# Nanobody design against a bacterial BFN domain-containing protein

The target is a BFN domain-containing protein from bacteria, and the sequence used here may represent just one of its domains.

Target sequence: MIPVLIAGLAVDTRSQPVVILKPLDDEVGRGRILPIWIGGLEAAAIVAGLNEVSPPRPLTLDLMRDVIQSLDAEVERIEVTRLEEGTFFAEITLDTPGGERVLDARPSDAIGLSLRTGTTIWVAEEVLDRAGIVMEQDVDEEAEVAAFSEFLEHVDPEDFQG

The site centers on a strand running from A7 to D12, with T13, S15, P17, I20 and I33 nearby. On one side is a largely nonpolar helical surface from G40 to N51. On the other, a helix presents acidic E141, E142 and E144, followed by V145, F148, S149 and L152.

The binder is a 122-residue nanobody, numbered sequentially rather than by an antibody scheme.

Starting sequence: QVQLVESGGGSVQPGGSLRLSCVVSGYTYGIPAMGWFRQVPGKGLEWVSGIIRFIDYTYYADSVKGRFTISQDNAKNTVYLQMNSLKPEDTAMYYCAAPRKWYRPTSEYDYWGKGTQVTVSS

Computed backbone of the complex, before any changes:
């Protein structure tokens, strides 16, 4: 398992949101990023979490955090565990009074929850190996932008669903 | 090449209104976000407002909340800043900016326009 941060949100050629995960350790990451295609509502929830802005009314993920806390539980781990037939899978591990509980989740929801709980996001090495893309670190920044544009122009989003 | 071109600046009396435009070209996929910044001569750059375009989410500096409104026109690849109830303190060069690859709230903006002057005086 490799710890990652949210590098940001991109938009593909069809205006679909993409969350970009990046390994915390550059030596382990070797210049790779993990792009995950997500829905518009899930992207909005992630943006809200990144901005640390409280909306006038609780969002669903804010309510979910509050429910977890109201049951005297905590989010222990968030892991992107596998990629199967173009779909990423995540696990949310809860530390509850009744013991550990593992929930299956979409990466988009798990990432949104992590921003509200402060829980580190982990990615399985095999997921990063299969779906990670290399961003050249020894070329200028405009070349990196061109490479990223080229990737977005030719990628099949159905291979990167989260 | 990504280019950002601001327009709509000018001179106005206190209490007046202006609408700035920022037209973006050279982006071959969706622009994730845009920001407006301003600079008073002899002072540093100040963030004014931002929009995350793919979810139509807008946010503002406290100094302009309630007076300024950022918006977009999807068909024209254009972002606007409507400035109402202008004060002499709003006098500045106004710039639009966009990130290179992806949006992040604390990210550095990499593409910048040349600016449009706004002057608010009696």
């Amino acid at each position: 398992m490799i710890p990652v941060l949210i590098a940001g949100l991109a938009v593909d050629t069809r205006s679909q949101p993409v969350v970009i995960l990046k390994p915390l350790d550059d030596e382990v990451g070797r210049g790779r990023i993990l792009p995950i295609w997500i829905g518009g509502l899930e992207a909005a929830a992630i943006v809200a979490g990144l901005n640390e802005v409280s909306p006038p009314r609780p969002l669903t993920l804010d309510l979910m955090r509050d429910v977890i806390q109201s049951l005297d539980a905590e989010v222990e781990r968030i892991e992107v565990t596998r990629l199967e037939e173009g779909t990423f899978f995540a696990e949310i591990t809860l530390d509850t009074p009744g013991g550990e509980r593992v929930l299956d989740a979409r990466p988009s929801d798990a990432i949104g929850l992590s921003l509200r709980t402060g829980t580190t996001i982990w990615v399985a090495e095999e997921v990063l190996d299969r779906a990670g893309i290399v961003m050249e670190q020894d070329v200028d920044e405009e070349a990196e932008v061109a490479a990223f544009s080229e990737f977005l122009e030719h990628v099949d989003p159905e291979d990167f669903q989260g | 090449q990504v280019q950002l071109v601001e327009s709509g600046g000018g001179s106005v009396q206190p209490g007046g209104s202006l609408r700035l435009s920022c037209v973006v070209s050279g982006y071959t996929y969706g622009i994730p976000a845009m920001g407006w910044f301003r600079q008073v001569p002899g002072k540093g750059l100040e963030w004014v407002s931002g929009i995350i375009r793919f979810i139509d989410y807008t946010y503002y500096a406290d100094s302009v909340k309630g007076r300024f409104t950022i918006s977009q026109d999807n068909a024209k690849n254009t972002v606007y800043l409507q400035m109402n109830s202008l004060k002499p303190e709003d006098t500045a060069m106004y710039y639009c900016a966009a990130p290179r690859k992806w949006y992040r709230p604390t990210s550095e903006y990499d593409y910048w326009g040349k600016g449009t002057q706004v002057t608010v005086s009696s």

Every structure and outcome here is a computed prediction, with no binding measurements behind it.

Initially, the binder's CDR1 rests Y29 against target T13, S149 and L152. In CDR2, I52, F54 and I55 cover nonpolar surface around target V11, P17, A44 and V47. In CDR3, R100 and K101 pair with glutamates, while W102 and Y103 lie along the strand. Each design changes the best sequence so far, called the reference, and is compared with it.

## Design 1: T28S

T28S in CDR1 leaves predicted affinity about the same. The threonine only grazes target T13, S149 and E153, whereas serine, which keeps the hydroxyl without the methyl, forms a hydrogen bond to S149. A bond at the rim may gain little over the bonds both partners could make with water. The reference keeps T28.

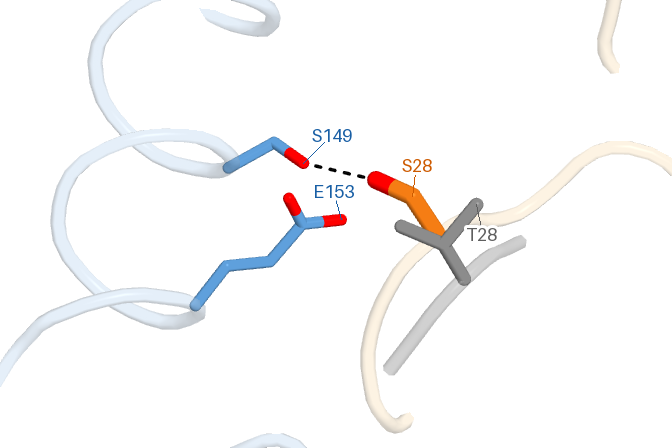
T28S near target S149 and E153, with the old side chain in gray, the new one in orange and target residues in blue. The close-ups each come from a single predicted structure, whose polar contacts are dashed; the discussion ignores those that don't recur across predictions.

## Design 2: G30Q

With G30Q, also in CDR1, the design ranks about level with the reference. Glycine hardly reaches target V11 and D12, while glutamine extends to S15, lying against it and forming a hydrogen bond. Elsewhere, binder F54 gains target A10 but loses A43, and binder I55 picks up G40. These contacts bring no clear net benefit, and the change is not kept.

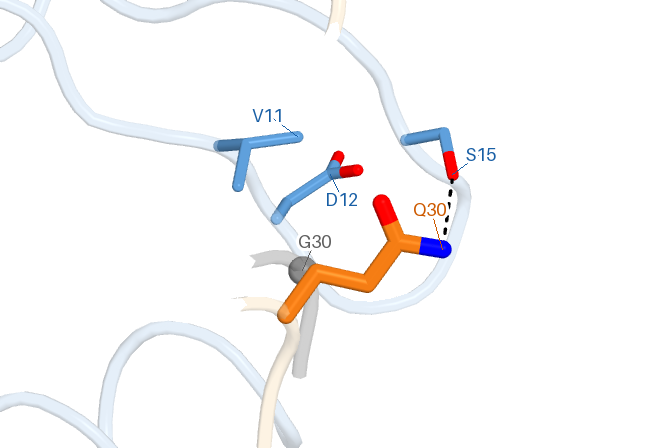
G30Q beside target V11, D12 and S15.

## Design 3: Y29P

Y29P has no clear effect on predicted affinity. The CDR1 tyrosine rests on target T13, S149 and L152, but proline only brushes D12 and T13. Meanwhile, binder P32 settles against target V11, and binder R104 hydrogen-bonds to the backbone of A7. Either these gains offset the loss or the aromatic ring contributes little. The reference is unchanged.

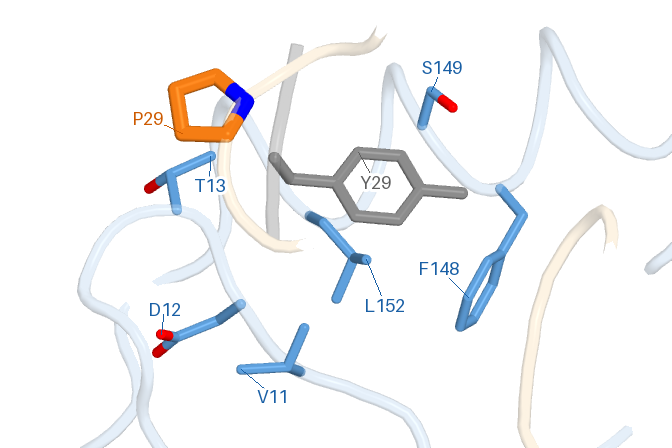
Y29P with target V11, D12, T13, F148, S149 and L152.

## Design 4: I55L

Predicted affinity holds roughly steady with I55L in CDR2. Isoleucine lies against target A44 and V47, while leucine shifts along the same helix to G40, A43 and A44. Glycine and alanine leave a shallow nonpolar surface, which seems to accept either branching pattern. I55 stays.

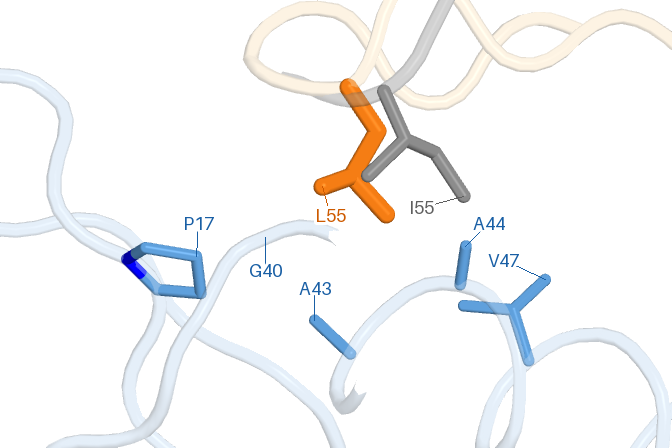
I55L among target P17, G40, A43, A44 and V47.

## Design 5: P105S

P105S in CDR3 is predicted to strengthen binding. Proline sits against target L50, whereas serine makes only a glancing contact with N51, so local contacts do not explain the gain. Further along the loop, binder Y111 now rests on target E142. Removing the proline's backbone constraint may let CDR3 settle more favorably. This design becomes the reference.

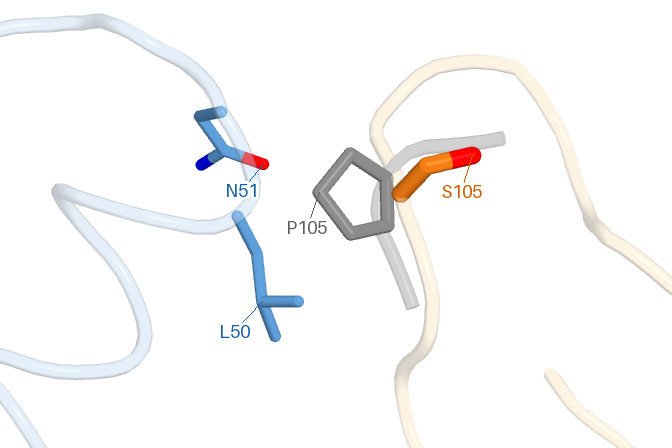
P105S next to target L50 and N51.

## Design 6: Y29L and G30Q

With Y29L and G30Q together in CDR1, predicted affinity rises. In the current reference, Y29 contacts target F148, S149 and L152. Leucine trades L152 for V145, placing an aliphatic side chain on a nonpolar part of the helix. Where G30 scarcely meets the target, Q30 lies against V11 and hydrogen-bonds to the backbone of T13. Binder T28 loses a hydrogen bond to target S149 that is present in the reference.

G30Q alone is neutral in the starting background, and Y29L is not tested alone, so the gain belongs to the pair. Both join S105 in the new reference.

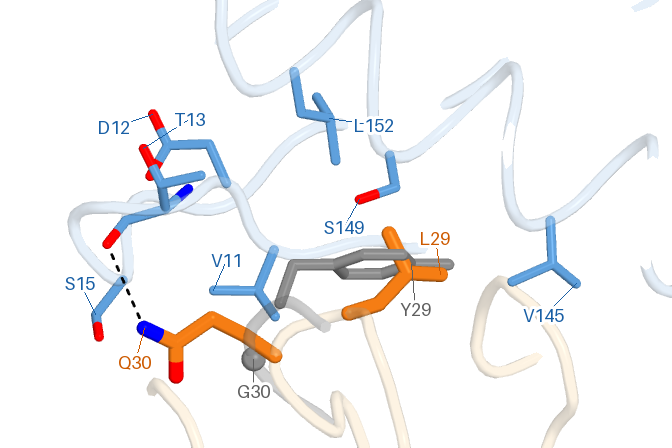
Y29L and G30Q with target V11, D12, T13, S15, V145, S149 and L152.

## Design 7: Y103R

Y103R in CDR3 makes the design far less likely to bind, by the model. Y103 forms a backbone-to-backbone hydrogen bond with target L9, leans on L50 and hydrogen-bonds to N51. With arginine, the complex cannot be placed reliably. Arginine could in principle make the same backbone bond, which suggests that the tyrosine side chain helps hold the loop against the strand. The reference retains Y103.

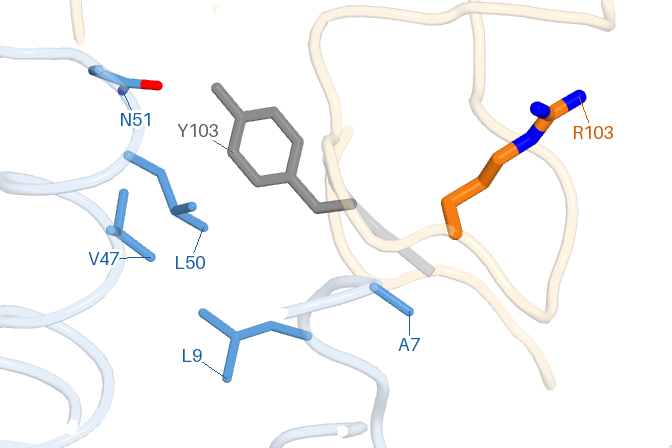
Y103R, with the variant overlaid on the earlier design's pose, near target A7, L9, V47, L50 and N51.

## Design 8: I31V

Predicted affinity falls sharply with I31V in CDR1. Isoleucine makes only marginal contact with target V11, and valine has no consistent target contact. The salt bridge from binder R100, which in this reference goes to target E142, also disappears. Direct contacts at position 31 hardly account for so large an effect, but the extra carbon may support the binder's own loops. I31 is kept.

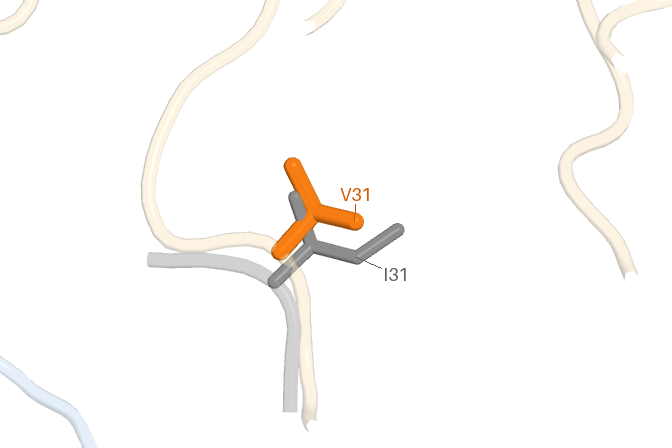
I31V, with no target residue close enough to be drawn.

## Design 9: Q30E and S105T

Combining Q30E in CDR1 with S105T in CDR3 ranks far lower. In the reference, Q30 contacts target V11 and the T13 backbone, and S105 just grazes N51. The variant's pose is too uncertain to assign new contacts. Glutamate removes the amide hydrogen-bond donor and adds negative charge near target D12, while threonine adds a branch that could restrict CDR3. Either might be responsible, and neither is carried forward.

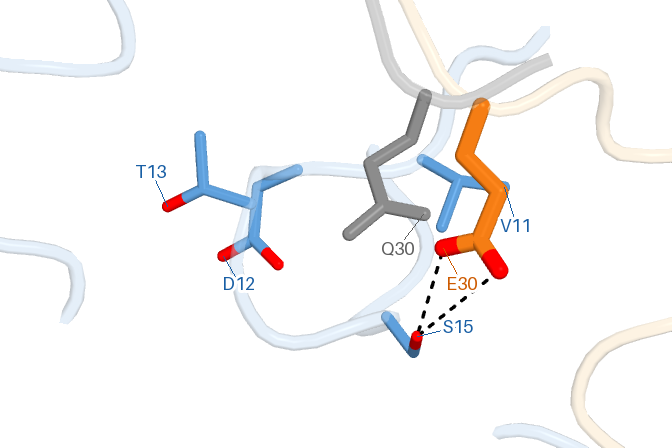
Q30E near target V11, D12, T13 and S15.

## Design 10: F54D

F54D in CDR2 is predicted to weaken binding greatly. The phenyl ring covers target V11 and P17, and without it the model finds no dependable arrangement of the complex. Aspartate is too short to cover the same nonpolar patch, and burying its charge there would probably be costly. F54 remains in the reference.

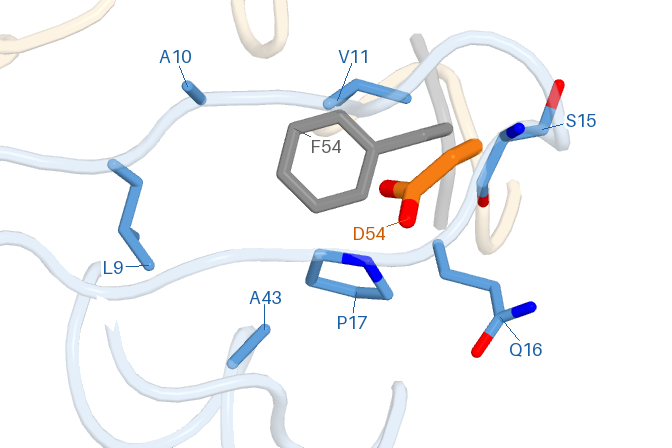
F54D facing target L9, A10, V11, S15, Q16, P17 and A43.

## Design 11: K101A

With K101A in CDR3, predicted affinity is lower. Lysine suits this helix in two ways: its amine forms a salt bridge with target E144, and its aliphatic stem lies over V145 and F148. Alanine only skims A10 and F148. The bridge from binder R100 to target E142 is also lost, although binder R104 gains contact with A7. Both charge and reach probably matter, and K101 stays.

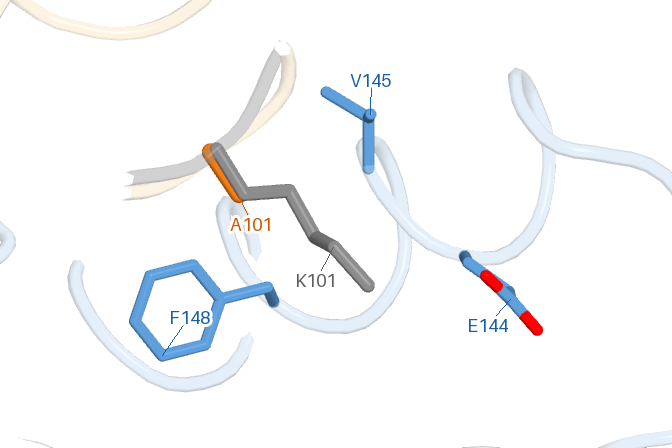
K101A beside target E144, V145 and F148.

## Design 12: F54Q

Predicted affinity is much lower with F54Q. The CDR2 ring that rests on target V11 and P17 gives way to a flexible amide, and no trustworthy pose emerges. Glutamine is neutral and longer than aspartate, so charge alone cannot explain this position's sensitivity. Loss of a broad nonpolar face fits both results. The change is discarded.

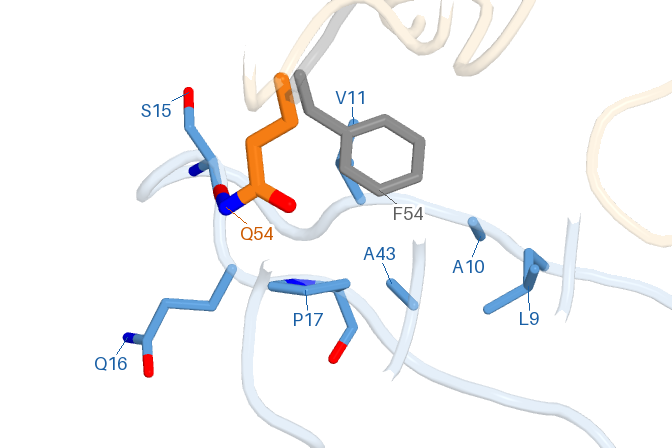
F54Q with target L9, A10, V11, S15, Q16, P17 and A43.

## Design 13: F54Y and T106I

The design carrying F54Y in CDR2 and T106I in CDR3 ranks far below the reference. F54 covers target V11 and P17, while T106 only brushes N51, and the variant's placement is unresolved. Tyrosine keeps the ring but adds a hydroxyl, which would fit a general dislike of polar groups at this patch. However, isoleucine removes a hydroxyl from CDR3 and could equally be the cause. Neither change is adopted.

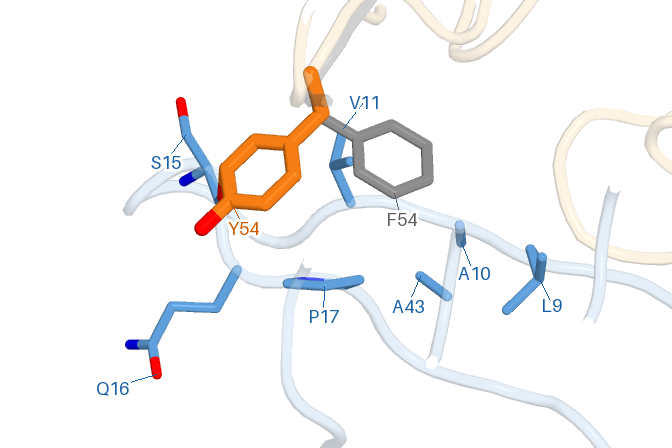
F54Y near target L9, A10, V11, S15, Q16, P17 and A43.

## Design 14: Y103W and Y111S

Y103W with Y111S, both in CDR3, is predicted to weaken binding severely. In the reference, Y103 links target L9, L50 and N51, while Y111 lies against E142 and hydrogen-bonds to it. The variant yields no reliable pose. Tryptophan is bulkier and lacks the phenolic hydroxyl, and serine is probably too short to reach E142. Their effects cannot be separated, and both tyrosines stay.

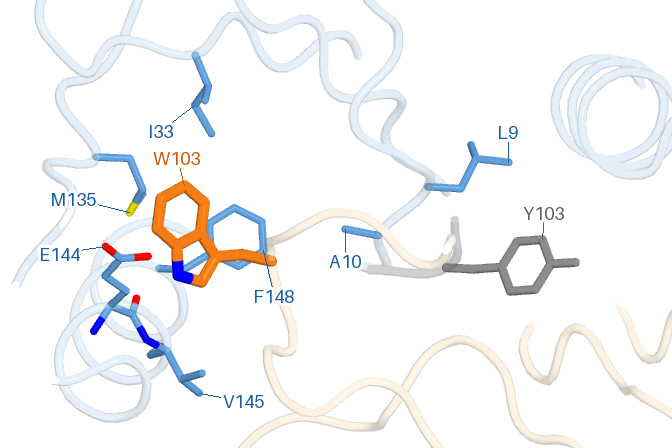
Y103W, with the variant superimposed on the earlier design's pose, alongside target L9, A10, I33, M135, E144, V145 and F148.

## Design 15: Y57M

Y57M in CDR2 brings a large fall in predicted affinity. Tyrosine rests on target V47, whereas methionine contacts A44, and the distant salt bridge between binder R100 and target E142 is lost. The local exchange seems too small to explain the drop. The rigid ring may help set the binder's orientation in a way that a flexible chain cannot. The reference keeps Y57.

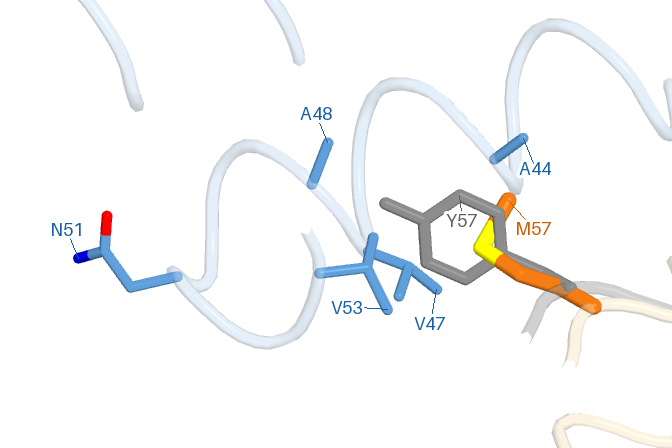
Y57M with target A44, V47, A48, N51 and V53.

## The final design

The best overall is design 6, which carries Y29L, G30Q and P105S. It ranks far higher than the starting nanobody, and its interface is predicted with confidence.

Final sequence: QVQLVESGGGSVQPGGSLRLSCVVSGYTLQIPAMGWFRQVPGKGLEWVSGIIRFIDYTYYADSVKGRFTISQDNAKNTVYLQMNSLKPEDTAMYYCAAPRKWYRSTSEYDYWGKGTQVTVSS

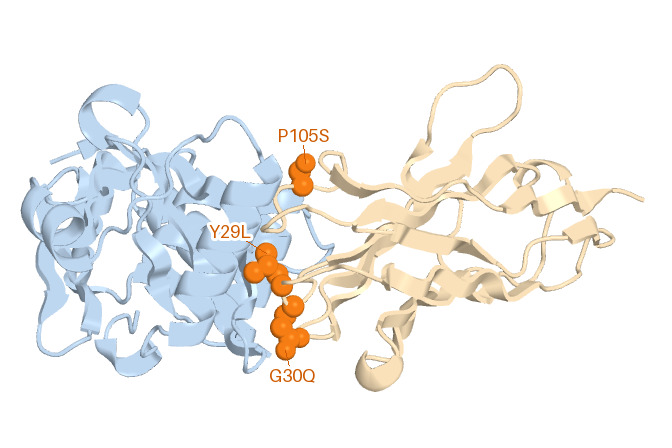
The final complex, with the target in pale blue, the binder in pale orange and the side chains that differ from the start as orange spheres.

## What the predictions favor

At the center, the predictions favor CDR3 lying along the target strand. Binder W102 hydrogen-bonds to the A7 backbone and contacts A7 through A10, I20, I33 and F148, although its importance is not tested by substitution. Tyrosine is preferred at 103, where it pairs with the L9 backbone and reaches L50 and N51. Beyond it, serine at 105 does better than proline.

The target's acidic helix appears to suit long, positively charged side chains. Binder K101 pairs with E144 and R100 with E142, and both also cover V145. The R100 bridge disappears in several lower-ranked designs, though it may be a sign of a good pose rather than its cause. Binder Y111 adds a hydrogen bond to E142.

In CDR2, the model favors phenylalanine at 54 over target V11 and P17, tyrosine at 57 against V47, and either isoleucine or leucine at 55. In CDR1, it favors L29 and Q30 together, with isoleucine retained at 31 despite its minimal target contact.

The predictions argue against aspartate or glutamine at 54, arginine at 103, methionine at 57, valine at 31 and alanine at 101. The pairs Q30E with S105T, F54Y with T106I, and Y103W with Y111S are also disfavored, without showing which member is responsible. An added hydrogen bond at the rim does not by itself raise predicted affinity.